# What makes a minibinder suit this PilT-domain protein? A residue-by-residue walk

The target is a PilT protein domain protein from Cyanophyceae, and the sequence below may be one domain of it. Proteins annotated this way generally belong to the PIN-domain family, many of whose members cut RNA.

Target sequence: MYLLDTNHCSCLIFGEPTIINKIQEIGAENVAISSITEGELLYMAENSRYIADNLAIIEDFLNDISIYYVDSGTSHIYAKLKAKIMDCFAPKERNKRRKTRVHQLGINENDLWIASTAIQNNLIVVSADKDFQRIKQAWDFPLETWFDLLEN

The binder is a 79-residue minibinder.

Starting design: MKLTLKNAIERLFRHIKSLIKHPNKEDRAELEKAMSIATILVAQLVEEAKDNPDDKELVEDAKRIQEEFKDIIEKAENN

The predicted pose of the binder on its target:
Amino acid sequence: MYLLDTNHCSCLIFGEPTIINKIQEIGAENVAISSITEGELLYMAENSRYIADNLAIIEDFLNDISIYYVDSGTSHIYAKLKAKIMDCFAPKERNKRRKTRVHQLGINENDLWIASTAIQNNLIVVSADKDFQRIKQAWDFPLETWFDLLEN
Amino acid sequence: MKLTLKNAIERLFRHIKSLIKHPNKEDRAELEKAMSIATILVAQLVEEAKDNPDDKELVEDAKRIQEEFKDIIEKAENN
């Protein structure tokens, strides 16, 4: 089961043939997004030149794909993952550690929730975003990109 | 599953129709890219239908989509 980031979803939505062919190879039932990625896609439409047209396209896509939602289990993994990230990258002194935010360590909060969703559900994250490489150092999870298929 | 080649083409057609409906010089590159992709995907669907002639739904969908794409090409060339 693959969990796509926003950039891979954009390629899929707008028909990039290499990404379409990858989906046909692995089976569409094996592809999903998180509710965090759902929100990012909806924001893309809300922030576009043709809001109504783009919302219709994005909402049609969201009806076609499996979505993993945040629940209490996600929150428990998020807390453990964030603690592991602090152990890896934050200052050792407890007072300084409490004042450290993940963005100061170069990690986006959305990516932390997406990674927590993947860990909770044993999913493979599909992204070229460097944030996931840093998160993976703290807690190993499957990570790949399909953008290498677009070269040549 | 609705993440099929047919559904990708239909979403792409909606996108192309939106760009034609709202003519804008800033969207010309996006329209050209979308038309190029649509050409590739429609050809793929037609080939899939030829390889699976007993799949009546696929054959009918490919025929309908091919005719719809002809209309889209004419509208894009006239605008």

No laboratory measurements went into what follows: the structures and the effects on binding are all computational predictions.

## The site and the starting design

The target's site had two characters. One side was mostly nonpolar: Leu12, Ile13, Phe14, Pro17 and Ile20, with Gly15 among them. The other was a helix carrying the acids Asp53, Asp60 and Asp64, with Ala56, Ile57 and Phe61 in between. Arg49 and Tyr50 sat in a loop just before that helix.

In the starting model, binder helix 1 ran along the acidic helix, using Arg11, Arg14 and Ser18. Binder helix 2 covered the nonpolar side with Ile37, Ile40 and Leu41, and reached Arg49 and Tyr50 through Glu26 and Asp27. Every mutation below is in the binder, and each candidate is compared with the working design of that moment.

## Helix 1 along the acidic helix

The first candidate carried p.Arg11Glu/p.Asp27Phe. Arg11 packed against the target's Asp60 and Phe61 and formed salt bridges with Asp60 and Asp64; Asp27, on helix 2, hydrogen-bonded to the target's Tyr50. The result was a large predicted loss, and the working design stayed as it was. The model could not place the variant reliably, so there were no new contacts to read. Glu11 would put a negative charge beside two target acids, a likely problem, but the pair does not show which mutation did the harm.

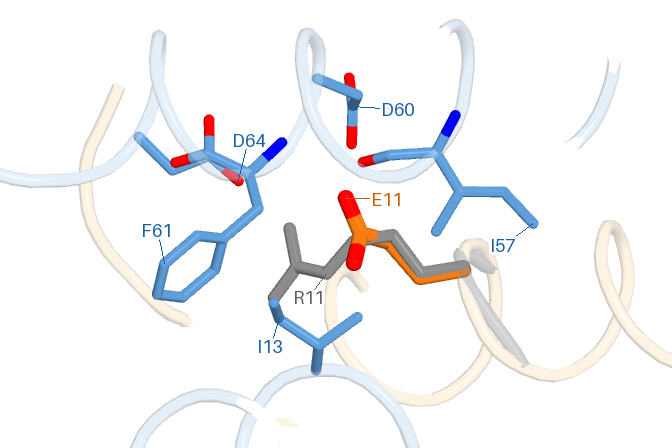
Close-up of p.Arg11Glu laid onto the earlier design's pose, with the old side chain gray, the new one orange, and target residues Ile13, Ile57, Asp60, Phe61 and Asp64 blue. Throughout, dashed lines are the polar contacts of just the one model drawn; some don't hold up in repeat predictions, and the text doesn't count them.

Next came p.Lys21Arg, near the end of helix 1, where Lys21 had no steady contact with the target. Computed binding was essentially unchanged, so the mutation was not carried forward. Arg21 did form a salt bridge with the target's Asp53, as opposite charges allow, but this brought no visible benefit in the ranking.

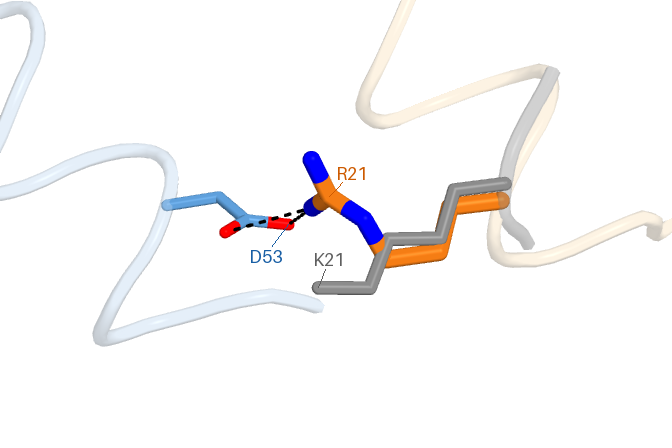
Close-up of p.Lys21Arg beside target residue Asp53.

The third candidate was p.Ser18Tyr. Ser18 was packed against the target's Asp53 and hydrogen-bonded to it. This one ranked far worse and was dropped, with no dependable pose for Tyr18. A plausible reason is size: a small polar side chain fitted against Asp53, and a bulky ring probably did not.

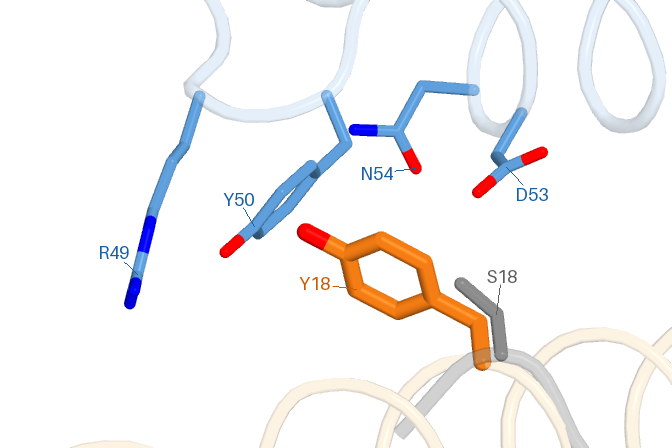
Close-up of p.Ser18Tyr with target residues Arg49, Tyr50, Asp53 and Asn54.

## Helix 2 and its neighbors, from Tyr50 to Gln24

p.Asp27Trp/p.Gln44Pro changed two helix 2 residues that each made a hydrogen bond, Asp27 to the target's Tyr50 and Gln44 to its Asn21. Computed binding went down sharply, and the working design was kept. No pose could be trusted. Proline tends to disrupt a helix and cannot replace glutamine's side-chain hydrogen bonding, so it is a reasonable suspect, though the two mutations were never separated.

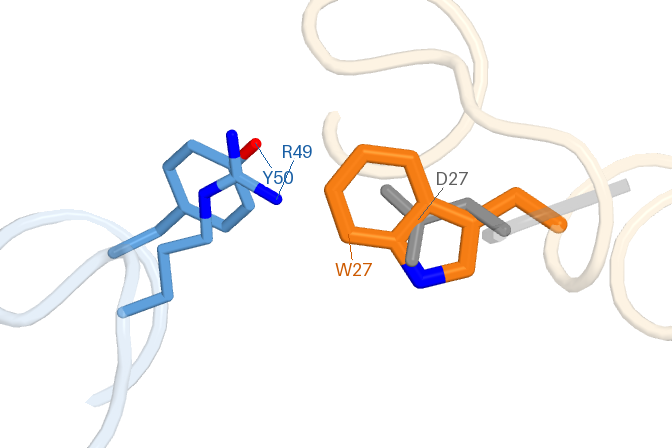
Close-up of p.Asp27Trp with target residues Arg49 and Tyr50.

p.Glu48Gln sat further along helix 2, where Glu48 only grazed the target's Gln24. The ranking hardly moved, and the working design was unchanged. Gln48 made the same marginal contact, while Gln44 lost its hydrogen bond to the target's Asn21. Removing a charge at so slight a contact probably mattered little.

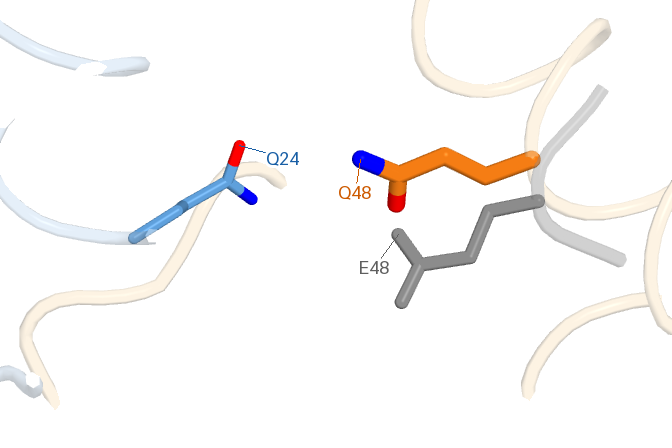
Close-up of p.Glu48Gln with target residue Gln24.

p.Arg11Asp returned to helix 1 as a single mutation, again replacing the arginine that was paired with the target's Asp60 and Asp64. It was predicted to diminish binding greatly and was not adopted. The pose was again unreliable. With no second mutation to share the blame, charge reversal next to those acids is the likely cause.

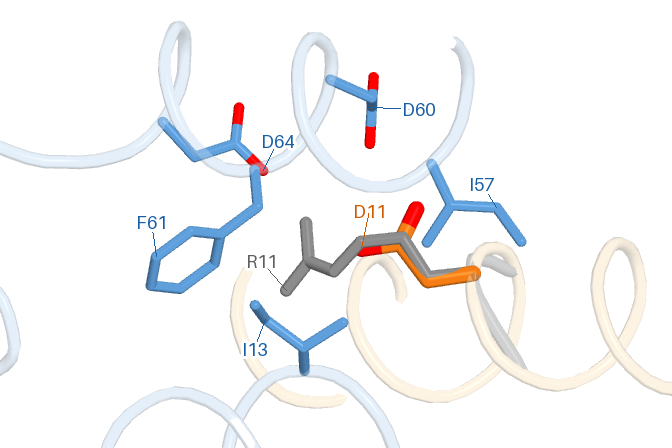
Close-up of p.Arg11Asp laid onto the earlier design's pose, with target residues Ile13, Ile57, Asp60, Phe61 and Asp64.

p.Glu26Tyr replaced the glutamate at the start of helix 2 that formed a salt bridge with the target's Arg49. The candidate ranked level with the working design, which stayed in place. Tyr26 kept only a faint contact with Arg49, so this salt bridge seems to have contributed little to predicted binding.

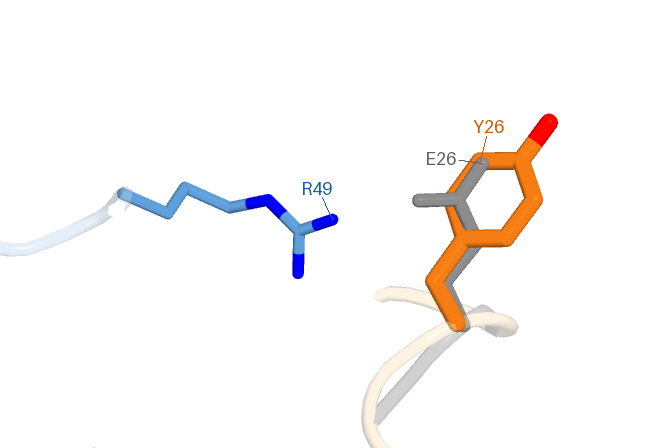
Close-up of p.Glu26Tyr with target residue Arg49.

p.Glu26Ser/p.Ile40Val altered the same glutamate together with Ile40, which packed on the target's Pro17. There was no meaningful predicted change, and neither mutation was kept. Ser26 hydrogen-bonded to Arg49, and Val40 still packed on Pro17. Both replacements preserved some of the original contact, which may be why the pair was tolerated.

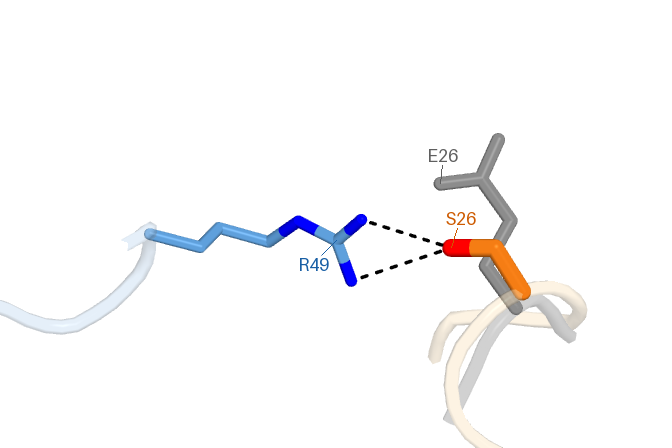
Close-up of p.Glu26Ser with target residue Arg49.

p.Leu19Met/p.Leu41Val paired a helix 1 residue that just brushed the target's Tyr50 with a helix 2 residue packed on its Gly15 and Pro17. The candidate ranked worse, a plain loss rather than a large one, and was set aside. Its pose was not dependable. Valine is smaller than leucine and may have filled the nonpolar patch less well, but the pair leaves that open.

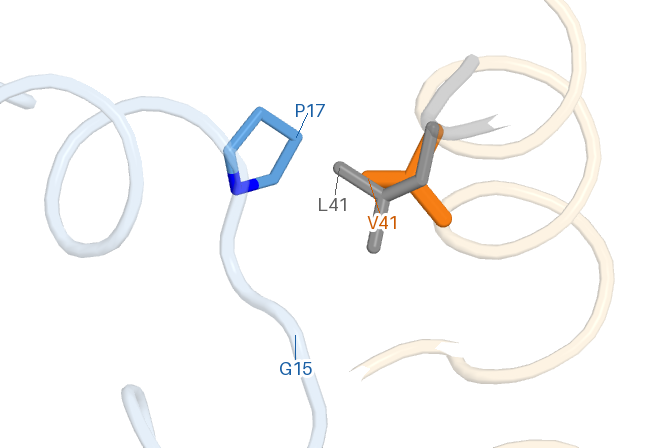
Close-up of p.Leu41Val with target residues Gly15 and Pro17.

## The middle of both helices

p.Arg14Met changed the helix 1 residue that packed on the target's Ile57 and Asp60 and formed a salt bridge with Asp60. This gave a predicted gain, and Met14 became part of the working design. The new side chain packed on Ala56 and Ile57, giving up the charge pairing. Nonpolar contact with those two residues was probably worth more here than the salt bridge.

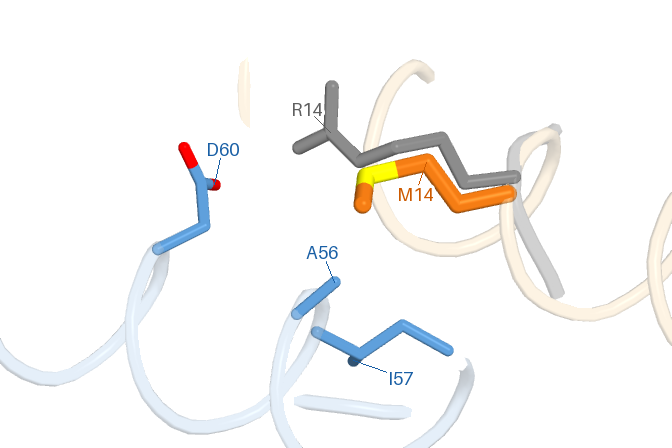
Close-up of p.Arg14Met with target residues Ala56, Ile57 and Asp60.

p.Ile37Tyr was tried on that updated design. Ile37, on helix 2, packed on the target's Gly15 and Pro17. Computed binding went up again, and Tyr37 was carried forward. Tyrosine held both contacts and added Glu16, although Gln44 lost a hydrogen bond to the target's Gln24. The larger aromatic side chain likely covered more of this stretch.

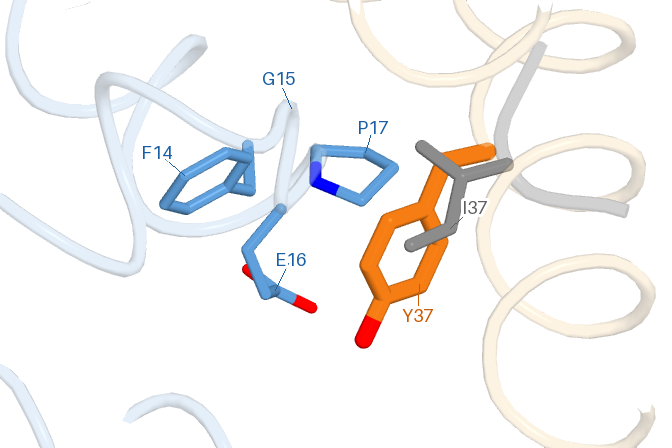
Close-up of p.Ile37Tyr with target residues Phe14, Gly15, Glu16 and Pro17.

p.Glu48Gln was then tested in the new background, where Glu48 still only skimmed the target's Gln24. It ranked about equal, so the working design did not change. Gln48 now hydrogen-bonded to Gln24, but Gln44 lost its bond to Asn21, and Arg11 packed on Ile57 instead of Asp60. The gains and losses may simply have offset each other.

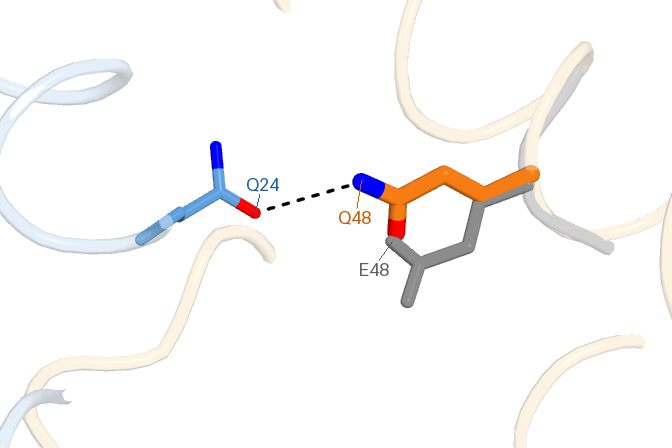
Close-up of p.Glu48Gln, in the updated design, with target residue Gln24.

p.Arg11Tyr/p.Gln44Met removed the arginine paired with the target's Asp60 and Asp64, along with the glutamine bonded to its Asn21. The predicted loss was large, and the candidate was rejected. Without a trustworthy pose, the contacts cannot say which mutation was responsible.

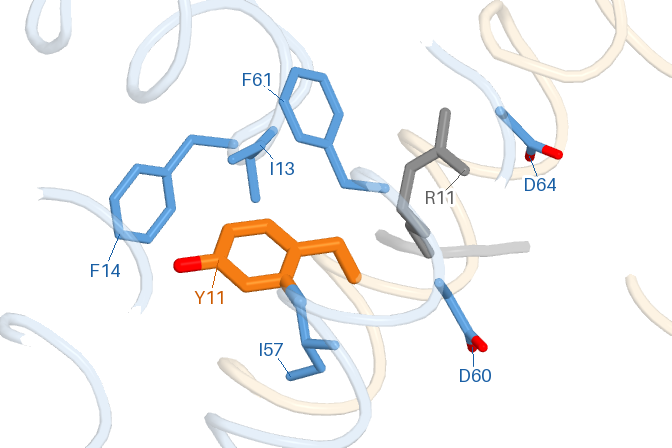
Close-up of p.Arg11Tyr with target residues Ile13, Phe14, Ile57, Asp60, Phe61 and Asp64.

p.Ala8Met/p.Arg11Tyr used the same tyrosine with a different partner. Ala8, one turn earlier on helix 1, packed on the target's Ile20. This candidate ranked better, and both mutations entered the working design. Met8 reached Leu12 as well as Ile20. Tyr11 packed on Ile13, Asp60, Phe61 and Asp64, with a hydrogen bond to Asp64. Met14 regained contact with Asp60, while Leu3 lost Val31, Asp64 and Ile65. Added nonpolar and aromatic contact is the likely reason, with credit shared between the two.

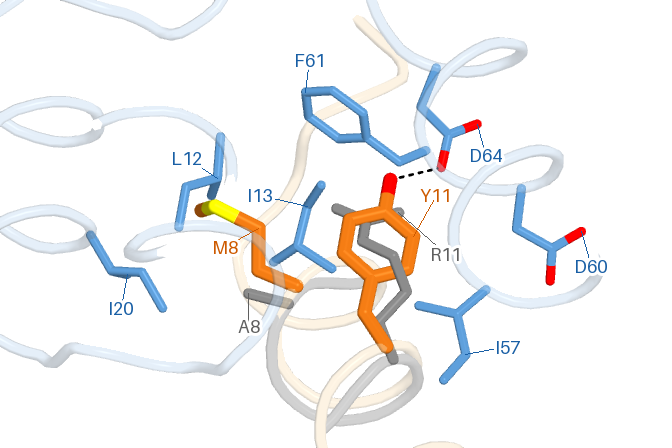
Close-up of p.Arg11Tyr and p.Ala8Met with target residues Leu12, Ile13, Ile20, Ile57, Asp60, Phe61 and Asp64.

## The N-terminal loop and the far ends of the helices

p.Lys2Tyr/p.Ile40Trp changed a loop lysine packed on the target's Asp64 and the helix 2 isoleucine packed on its Pro17. It was predicted to weaken binding severely, and the working design stood. No reliable pose emerged. Losing a positive charge near Asp64 or crowding Pro17 could each be involved; the pair cannot tell them apart.

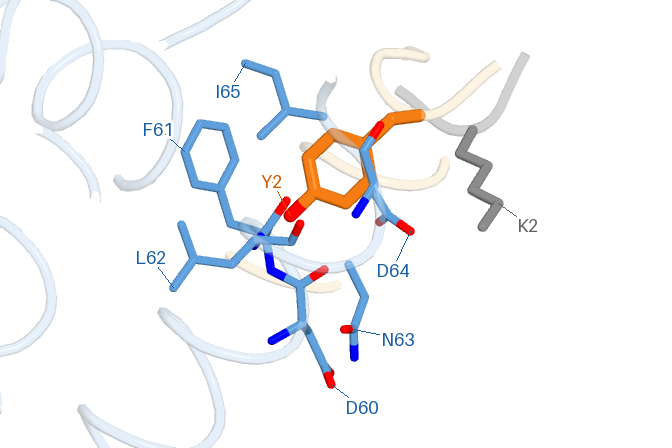
Close-up of p.Lys2Tyr laid onto the earlier design's pose, with target residues Asp60, Phe61, Leu62, Asn63, Asp64 and Ile65.

p.Leu41Asp was a single mutation at the helix 2 leucine that now packed on the target's Gly15, Pro17 and Ile20. It ranked far worse and was discarded, again without a usable pose. A charged side chain is poorly suited to a nonpolar patch, which probably explains the drop.

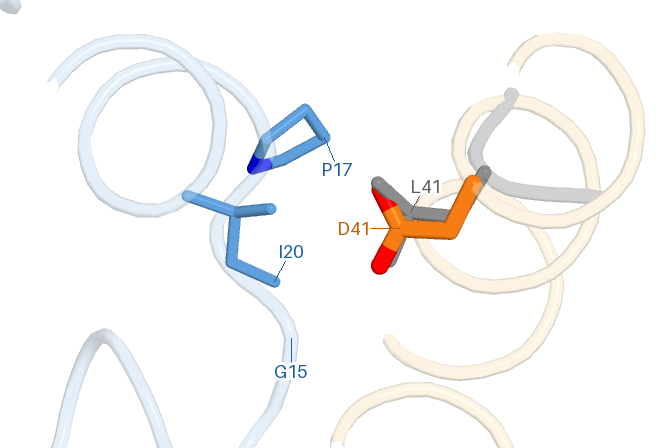
Close-up of p.Leu41Asp laid onto the earlier design's pose, with target residues Gly15, Pro17 and Ile20.

p.Met1Ser/p.Lys21Arg joined a first residue without steady target contact to a lysine that now formed a salt bridge with the target's Asp53. The outcome was a large predicted loss, and nothing was carried forward. The pose was unreliable, and the earlier contacts do not explain the size of the drop, since arginine keeps the positive charge.

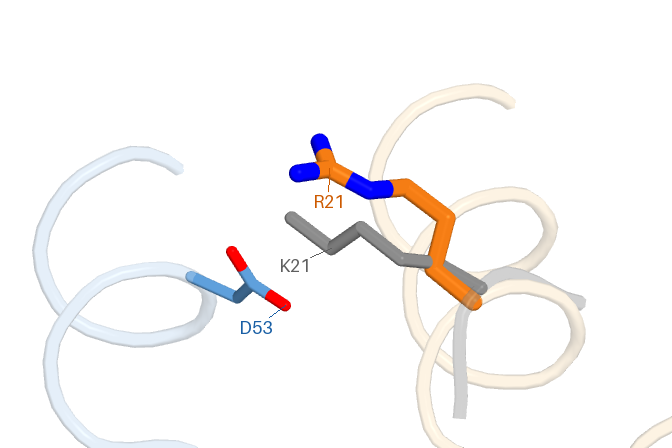
Close-up of p.Lys21Arg laid onto the earlier design's pose, with target residue Asp53.

p.Glu48Gln appeared once more, with Glu48 still at the margin of the target's Gln24. Predicted binding was flat, and the working design remained. Gln48 hydrogen-bonded to Gln24, and Met1 picked up contact with the target's Glu29. Neither addition seemed to count for much at this edge.

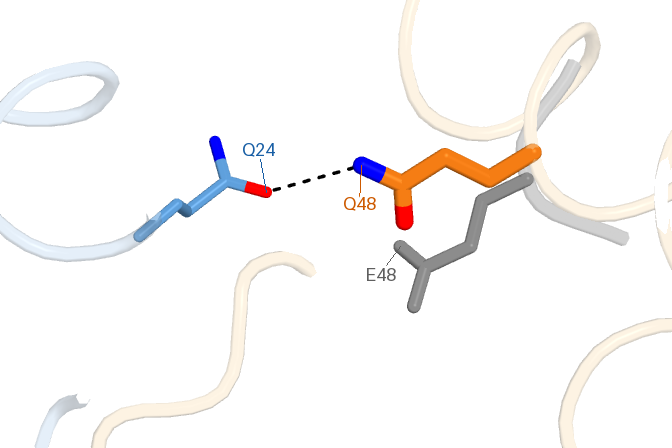
Close-up of p.Glu48Gln, in the later design, with target residue Gln24.

p.Met1Ser/p.Glu67Ala combined the first residue with one on helix 3, neither in steady contact with the target. The candidate ranked far worse and was not kept. With no dependable pose and no contacts to lose, the interface offers no explanation.

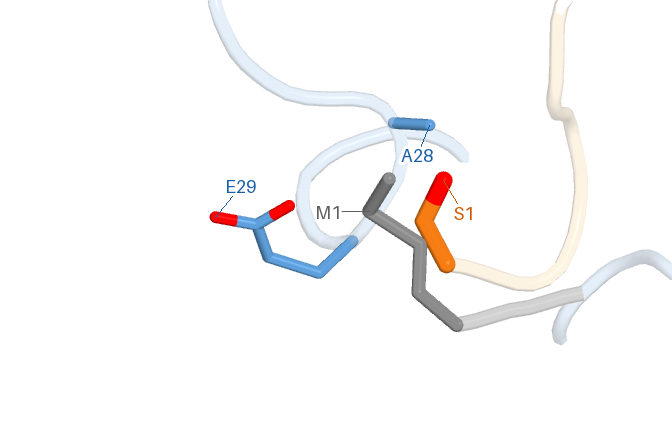
Close-up of p.Met1Ser with target residues Ala28 and Glu29.

The best design overall was therefore the one carrying p.Ala8Met, p.Arg11Tyr, p.Arg14Met and p.Ile37Tyr. It ranked far better than the starting design, with a confidently predicted interface.

Best design: MKLTLKNMIEYLFMHIKSLIKHPNKEDRAELEKAMSYATILVAQLVEEAKDNPDDKELVEDAKRIQEEFKDIIEKAENN

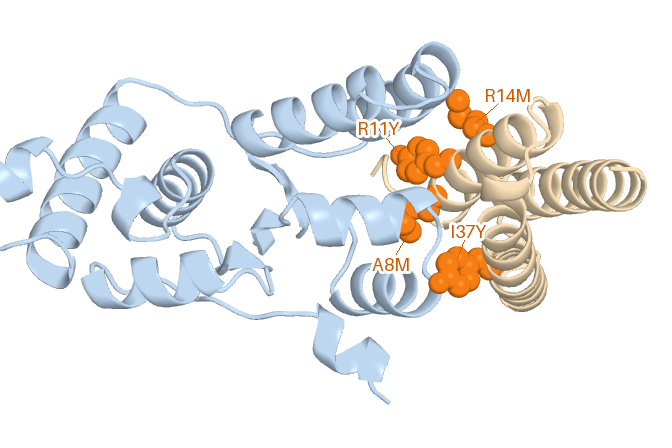
The whole final complex, with the target pale blue, the binder pale orange, and the side chains that differ from the start shown as orange spheres.

## What this target wants from a binder

The predictions favored nonpolar and aromatic side chains in the middle of the site. Position 14 did better with methionine than arginine, against Ala56 and Ile57. Position 37 did better with tyrosine than isoleucine, along Gly15, Glu16 and Pro17. Methionine at 8 and tyrosine at 11 helped as a pair. Tyr11 failed alongside p.Gln44Met, so it may depend on its surroundings.

Near Asp60 and Asp64, the predictions argued against acids at position 11: aspartate failed alone, and glutamate failed in a pair. Position 18 favored a small polar serine over tyrosine beside Asp53. Position 21 accepted lysine or arginine when changed alone. Position 41 favored leucine: aspartate was clearly poor, while valine was tested only with a second mutation.

Positions 26 and 48 looked permissive, so polar contacts there were weak levers. Asp27, Gln44, Lys2 and Ile40 are best left alone for now, because their losing changes came in pairs, and the mild p.Ile40Val was tolerated. Met1 deserves caution too: both candidates with Ser1 fell sharply, yet each carried another mutation, and the contacts do not say why.